Researcher: The target is the arsenical resistance operon repressor from Eubacteriales: MMDKLLDFFGIVADETRLRIIGLLNQKELCVCEMCEILGLSQPKVSRHLSKLRDAGIVIDSRQGQWVFYYLNVKDNVMKDLLSVIVNNKEQYPALKTDYQKLKNRIEEHKMCHRENKEK

The starting nanobody, numbered sequentially along its chain, is: QVQLVESGGGSVQAGGSLRLSCAASGNTHAIVTLGWFRQAPGKEREGVAALQRNLEITYYADSVKGRFTVSLDNAKNTVYLQMNSLKPEDTALYYCAAVDRPPSGSYLDPDGYDYWGQGTQVTVSA

Backbone model:
Amino acid sequence: MMDKLLDFFGIVADETRLRIIGLLNQKELCVCEMCEILGLSQPKVSRHLSKLRDAGIVIDSRQGQWVFYYLNVKDNVMKDLLSVIVNNKEQYPALKTDYQKLKNRIEEHKMCHRENKEK
Amino acid sequence: QVQLVESGGGSVQAGGSLRLSCAASGNTHAIVTLGWFRQAPGKEREGVAALQRNLEITYYADSVKGRFTVSLDNAKNTVYLQMNSLKPEDTALYYCAAVDRPPSGSYLDPDGYDYWGQGTQVTVSA
């Protein structure tokens, strides 16, 4: 549907929302992890997550004391567009930095606890 | 839709080395995670190594840490498994696998992968 594609472009035409989507393309995250990686306040990140959730682009799930957000883009065209962007992150310094920070947190074991991570 | 073709298997004496290749074709830009798995006769398929493409994070089974190295050549859409200091216990059919999302659970869990190659045999003699 053209309307859904236009809504998608409207949503991703924001730097913060694009950065959130880029991170969730690589790993499910809780809000505190997103705030630390993005260098943004929790109210700002939460507002953007609400817009993404209302648009159906992300979903959330509680696991213990944590709420994790997941990318929920099902349209193949939208998935391919995001893939092209994230695969070229070297051209976009904010995405490159976000990915390096995410990688560092994973490798330094600074992520929120997740159930059955090894399984 | 992604197609994976492994190559580089063969027979080698214990202590030797082999390099496996997995050429990906089709919608390869969608791949987020790649993995190497193996299955020995009479055993369950097990994860050997995995690579998360854009984060460049690698994962290894304890049994192969320090001996095996996974890497990716994005220009060739080819993932490699460098296997050094091979042991008879490494004898197995080796599979390449891929998925277009972060796997839920372990990166070494075969259930997290959607696309599979046909496998390449590695035989290590004592």

Modeller: Every structure and outcome here is a computed prediction, not a laboratory measurement.

Researcher: What is your best estimate: does the binder mutation H29L strengthen, weaken or preserve binding?

Modeller: Strengthens, by this estimate, so it becomes the baseline. In CDR1, leucine gives up histidine's hydrogen bond to target D80 but still rests against it, keeping a backbone hydrogen bond to target N87. A nonpolar side chain may suit this helical surface better.

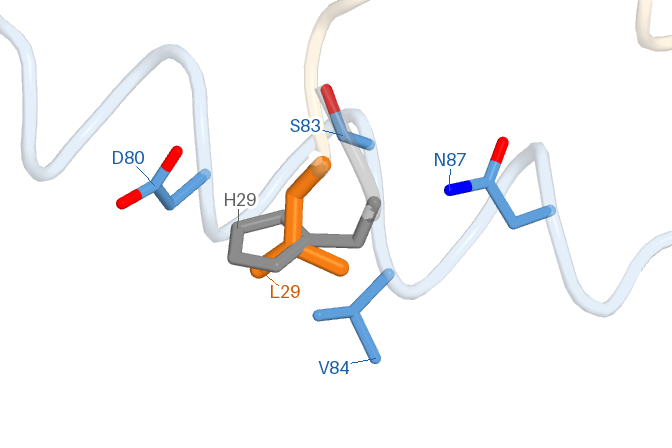
H29L near target D80 and N87, with the old side chain gray, the new one orange and target residues blue. Here and below, any dashes link polar atoms that lie close in one sampled model; the text follows the consensus of the predictions, so the two can differ.

Researcher: Is the effect of R53E/Y59H/S104F on affinity positive, negative or null?

Modeller: Null, as predicted, so the baseline stays. In CDR3, F104 reaches target Q63 and Y70, while binder positions 53 and 59 lose only glancing contacts. Hydrogen bonds to target N87 and Q26 disappear elsewhere, perhaps offsetting the new packing.

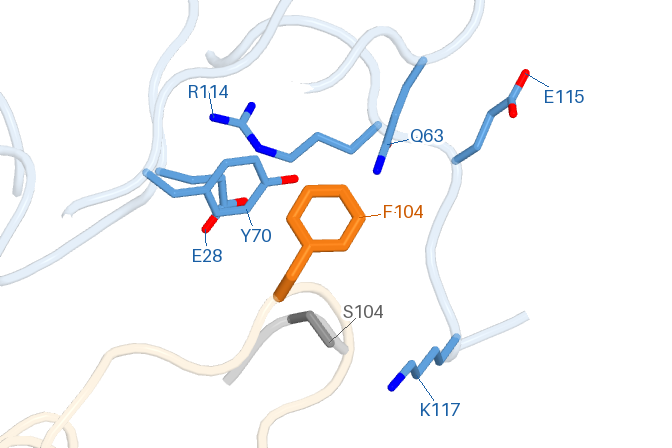
S104F with target Q63, Y70 and K117.

Researcher: Evaluate the effect of L55D on affinity.

Modeller: Predicted affinity decreases sharply, and the binder has no reliable placement. In CDR2, L55 nestles against target Q26, Y99 and L102. Burying a charge in that largely nonpolar patch is probably costly.

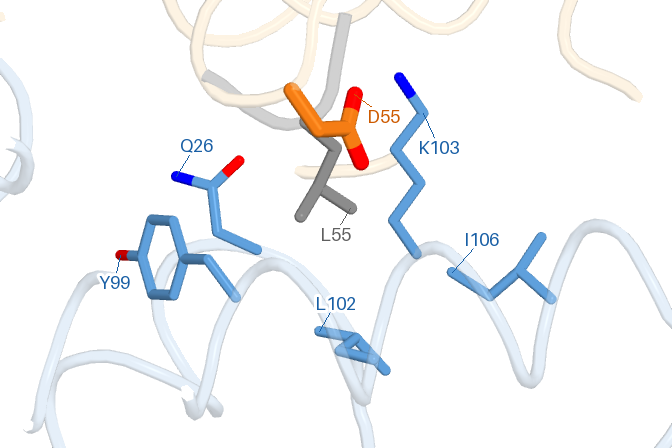
L55D overlaid on the baseline pose, with target Q26, Y99 and L102.

Researcher: Is binding lower or higher after R53N?

Modeller: Much lower, in the prediction. The CDR2 arginine only grazes target N87, and asparagine makes no lasting contact. That doesn't explain the drop, especially as an earlier combination tolerates glutamate here.

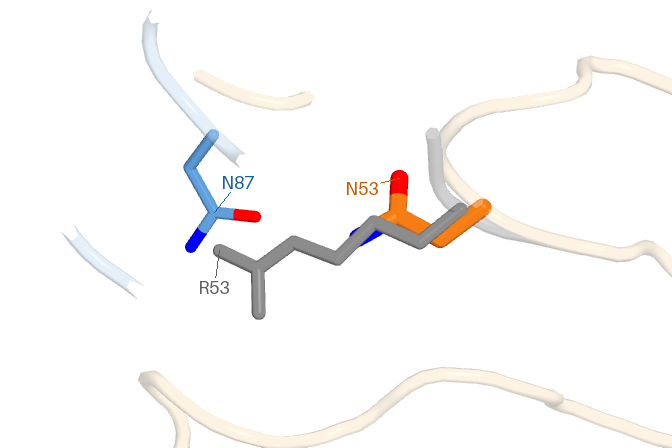
R53N beside target N87.

Researcher: Does I57Y sacrifice binding strength?

Modeller: Yes, a great deal of predicted strength. In CDR2, I57 lies against target K103 and I106; tyrosine meets K27 and I106 in a shifted pose, and binder N54 loses its hold on target K89. The ring may be too bulky for the original fit.

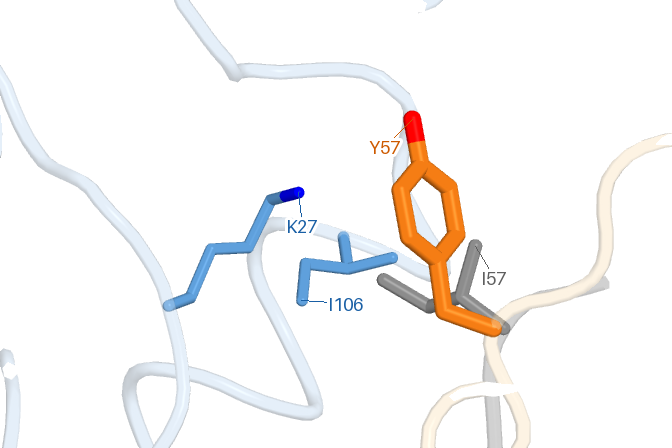
I57Y with target K27 and I106, the old binder overlaid on the new pose.

Researcher: Would you estimate that N54Q strengthens, weakens or preserves binding?

Modeller: Strengthens, by this estimate, and it joins the baseline. Glutamine keeps this CDR2 position's contacts with target N87, K89 and Y99, adding packing against Q26 and N87 and a side-chain hydrogen bond to K89. Its extra methylene probably gives the amide better reach.

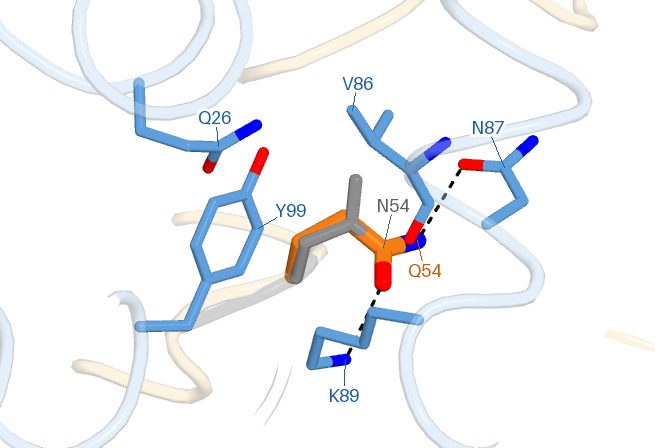
N54Q among target Q26, N87, K89 and Y99.

Researcher: Is the effect of Q52R/S104T/D111R positive, negative or null?

Modeller: Null for predicted affinity, so none is kept. In CDR2, R52 retains the hydrogen bond to target Q26's backbone and gains a salt bridge to E118, but approaches positively charged K27, which may cancel the benefit. Binder T104 newly touches target Y70, while position 111 stays out of contact.

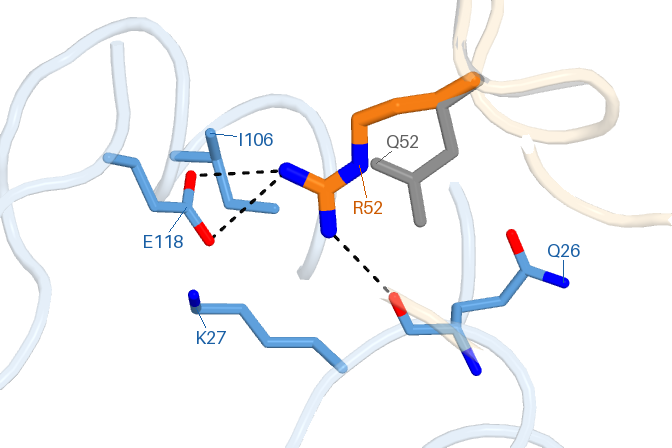
Q52R with target Q26, K27 and E118.

Researcher: Evaluate N27K/L29Q/V32Q/L55Y.

Modeller: Computed affinity decreases greatly, with no dependable pose. In the baseline, binder N27 and V32 only skim the target, whereas L29 lies against target D80 and S83, and L55 against Q26, Y99 and L102. Replacing either leucine could be responsible, but this round isolates neither.

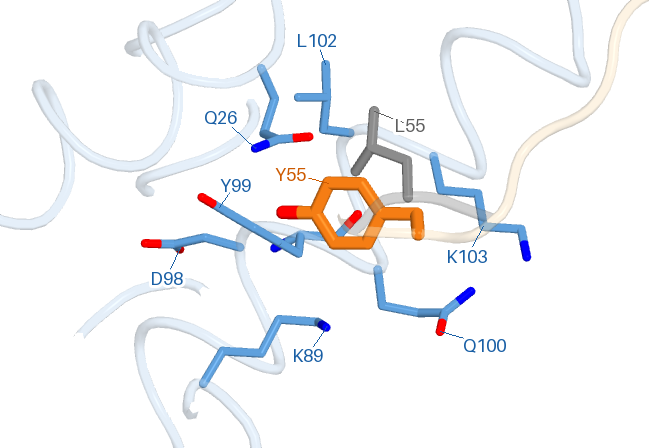
L55Y overlaid on the baseline pose, with target Q26, Y99, L102 and K103.

Researcher: Is binding lower or higher after A30S/L55M/P102K?

Modeller: Far lower, as modelled. Binder M55 trades target Q26 and Y99 for packing against K103 and I106. In CDR3, P102 rests on target Q26 and K27; lysine instead pairs with E118 but puts like charge near K27. Binder position 30 stays marginal. Lost packing and repulsion may both contribute.

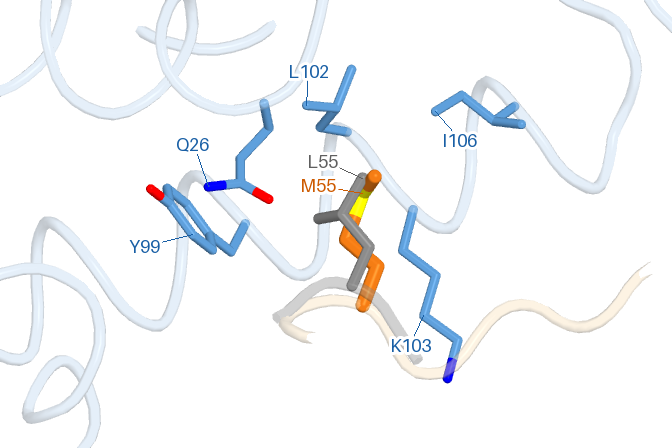
L55M with target Q26, Y99, L102, K103 and I106.

Researcher: Does Q52R/R53K/S106D sacrifice binding strength?

Modeller: No, predicted strength improves, making this the baseline. Binder R52 again pairs with target E118, K53 gains a hydrogen bond to target N87, and D106 in CDR3 adds a salt bridge to its contact with target K119. Complementing the target's charged tail plausibly helps, though Q52R also appears in a neutral round and no mutation earns sole credit.

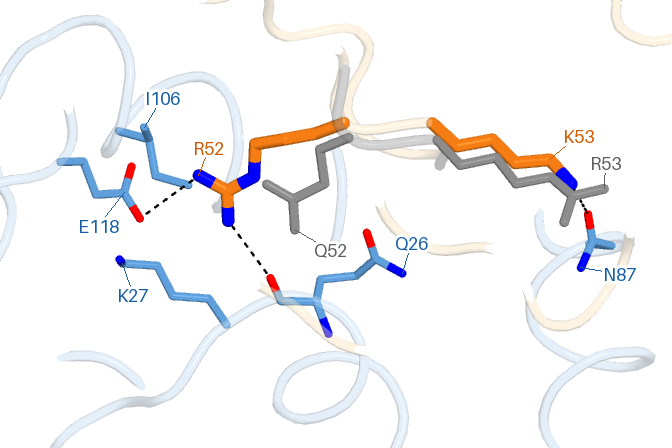
Q52R/R53K with target Q26, K27, N87 and E118.

Researcher: What is your estimate for L29F/A30V/K53R/R101P: does it strengthen, weaken or preserve binding?

Modeller: Weakens it greatly, by this estimate, leaving no trustworthy pose. Binder L29 and K53 both engage target N87 in the baseline, while A30 brushes target S83 and R101 has no stable contact. Larger CDR1 side chains might crowd the helix, or proline might distort CDR3.

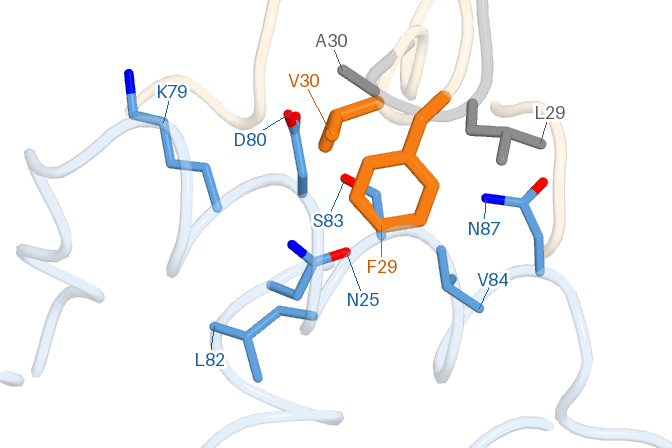
L29F/A30V overlaid on the baseline pose, with target D80, S83, V84 and N87.

Researcher: Is the effect of Q54N/D106S/Y107V/D109S positive, negative or null?

Modeller: Null, in the prediction, and the baseline stands. Binder positions 106 and 107 let go of the target's E118 and K119 tail, and 109 remains free. Binder N54 keeps target N87, K89 and Y99 but loses Q26 and V86. The contacts don't explain why these losses cost so little.

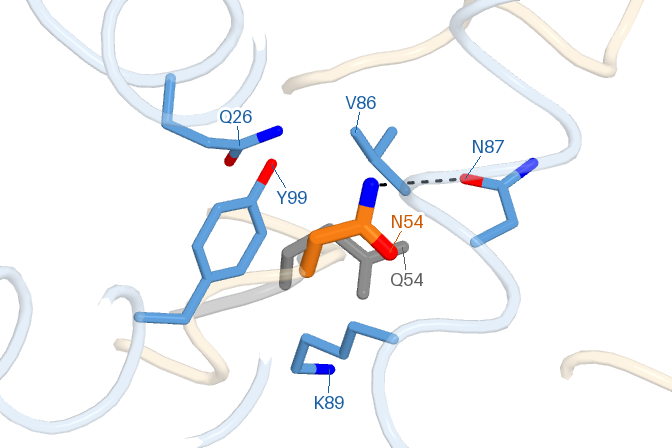
Q54N among target Q26, V86, N87, K89 and Y99.

Researcher: Evaluate L55Y on its own.

Modeller: Expected affinity decreases steeply, and no convincing pose emerges. Tyrosine probably cannot fit where leucine sits among target Q26, Y99 and L102. That could also account for the earlier combination containing it.

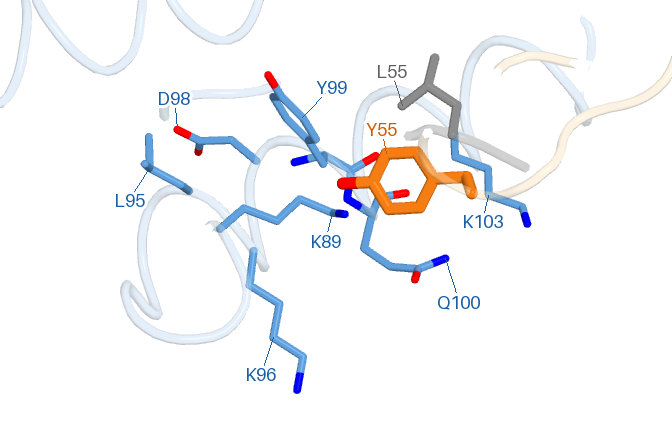
L55Y overlaid on the baseline pose, with target K89, Y99 and K103.

Researcher: Is binding lower or higher after V32F/I57R/Y59L/G105F?

Modeller: Much lower, as computed, with the binder's placement uncertain. Arginine would bring positive charge to where I57 meets target K103, I106 and E107. Leucine lacks Y59's hydroxyl for bonding to target E118. Phenylalanines could crowd binder position 32, near target N25, or disturb G105's backbone pairing with target K119. Any of these might contribute.

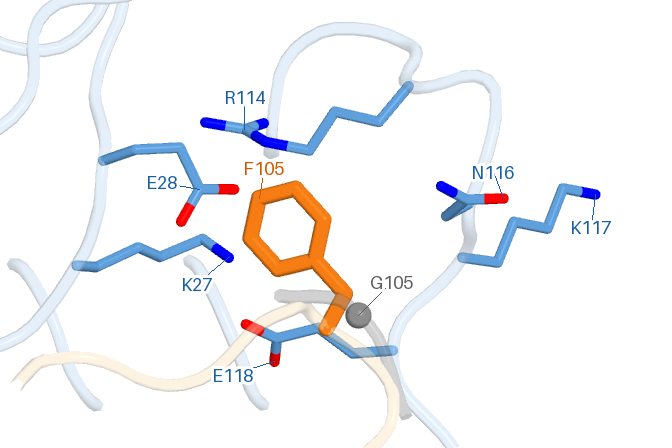
G105F overlaid on the baseline pose, with target K27, E28, K117 and E118.

Researcher: Does A30T/V32L/R101K/P103I sacrifice binding strength?

Modeller: No, modelled strength improves, and these mutations enter the baseline. In CDR1, L32 settles against target N25, which valine hardly reaches. Binder T30 stays peripheral, positions 101 and 103 still make no steady contact, and D106 loses its salt bridge to target K119. Leucine's reach is a plausible cause, though it isn't isolated.

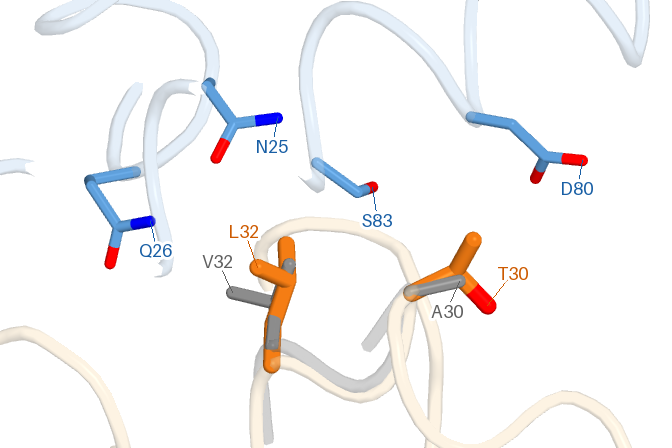
A30T/V32L with target N25, Q26, D80 and S83.

Researcher: Do you expect N27T/L29R/R52K/D106S to strengthen, weaken or preserve binding?

Modeller: Weaken it substantially, by this estimate. Binder R29 gains a salt bridge to target D80 but loses the backbone bond to N87, and position 27 loses only a faint contact. Binder K52 keeps target Q26 but drops E118, S106 leaves target K119, and binder Y59, G105 and Y107 lose their hydrogen bonds to that tail. These losses together may outweigh the new charge pair.

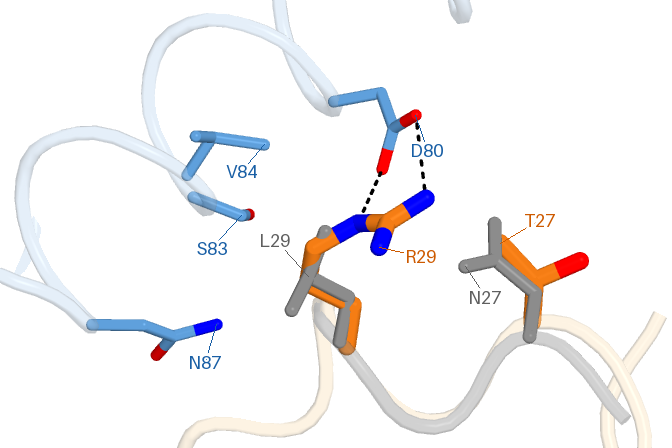
N27T/L29R with target D80, S83, V84 and N87.

Researcher: Is the effect of L55A positive, negative or null?

Modeller: Strongly negative for predicted affinity, with no reliable pose, so leucine stays. Alanine is nonpolar but presumably too short to fill the space among target Q26, Y99 and L102.

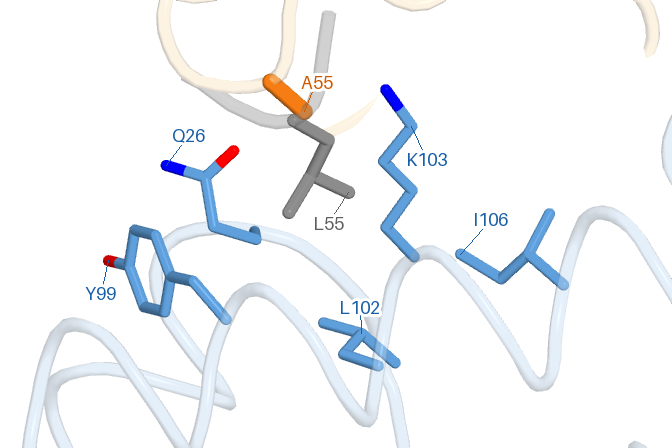
L55A overlaid on the baseline pose, with target Q26, Y99 and L102.

Researcher: Which design comes out best overall?

Modeller: The one carrying H29L/A30T/V32L/Q52R/R53K/N54Q/R101K/P103I/S106D, which is predicted to bind far better than the start, with a confidently modelled interface. Its sequence is: QVQLVESGGGSVQAGGSLRLSCAASGNTLTILTLGWFRQAPGKEREGVAALRKQLEITYYADSVKGRFTVSLDNAKNTVYLQMNSLKPEDTALYYCAAVDKPISGDYLDPDGYDYWGQGTQVTVSA

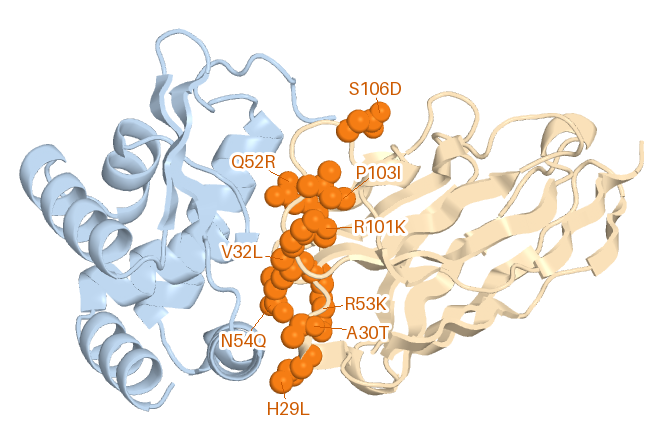
The whole final complex, with the target pale blue, the binder pale orange and side chains that differ from the start as orange spheres.

Researcher: What does this target want from a binder?

Modeller: The predictions favor an interface centred on CDR2, with closely fitted aliphatic side chains: leucine at 55 against target Q26, Y99 and L102, and isoleucine at 57 against target K103, I106 and E107. Glutamine at 54 supplies hydrogen bonds to target N87 and K89, although one combination tolerates asparagine. In CDR1, they favor leucine at 29 along target S83 and V84.

With less certainty, since the evidence comes from combinations, they favor binder L32 against target N25, K53 bonding to target N87, and R52 pairing with target E118. Binder Y59 and residues 105 to 107 also hold the target's tail, though some of those contacts appear dispensable.

The predictions disfavor aspartate, alanine or tyrosine at binder position 55, tyrosine at 57 and, for unclear reasons, asparagine at 53. They also suggest that a new salt bridge is no guarantee of improvement when existing packing and hydrogen bonds are lost.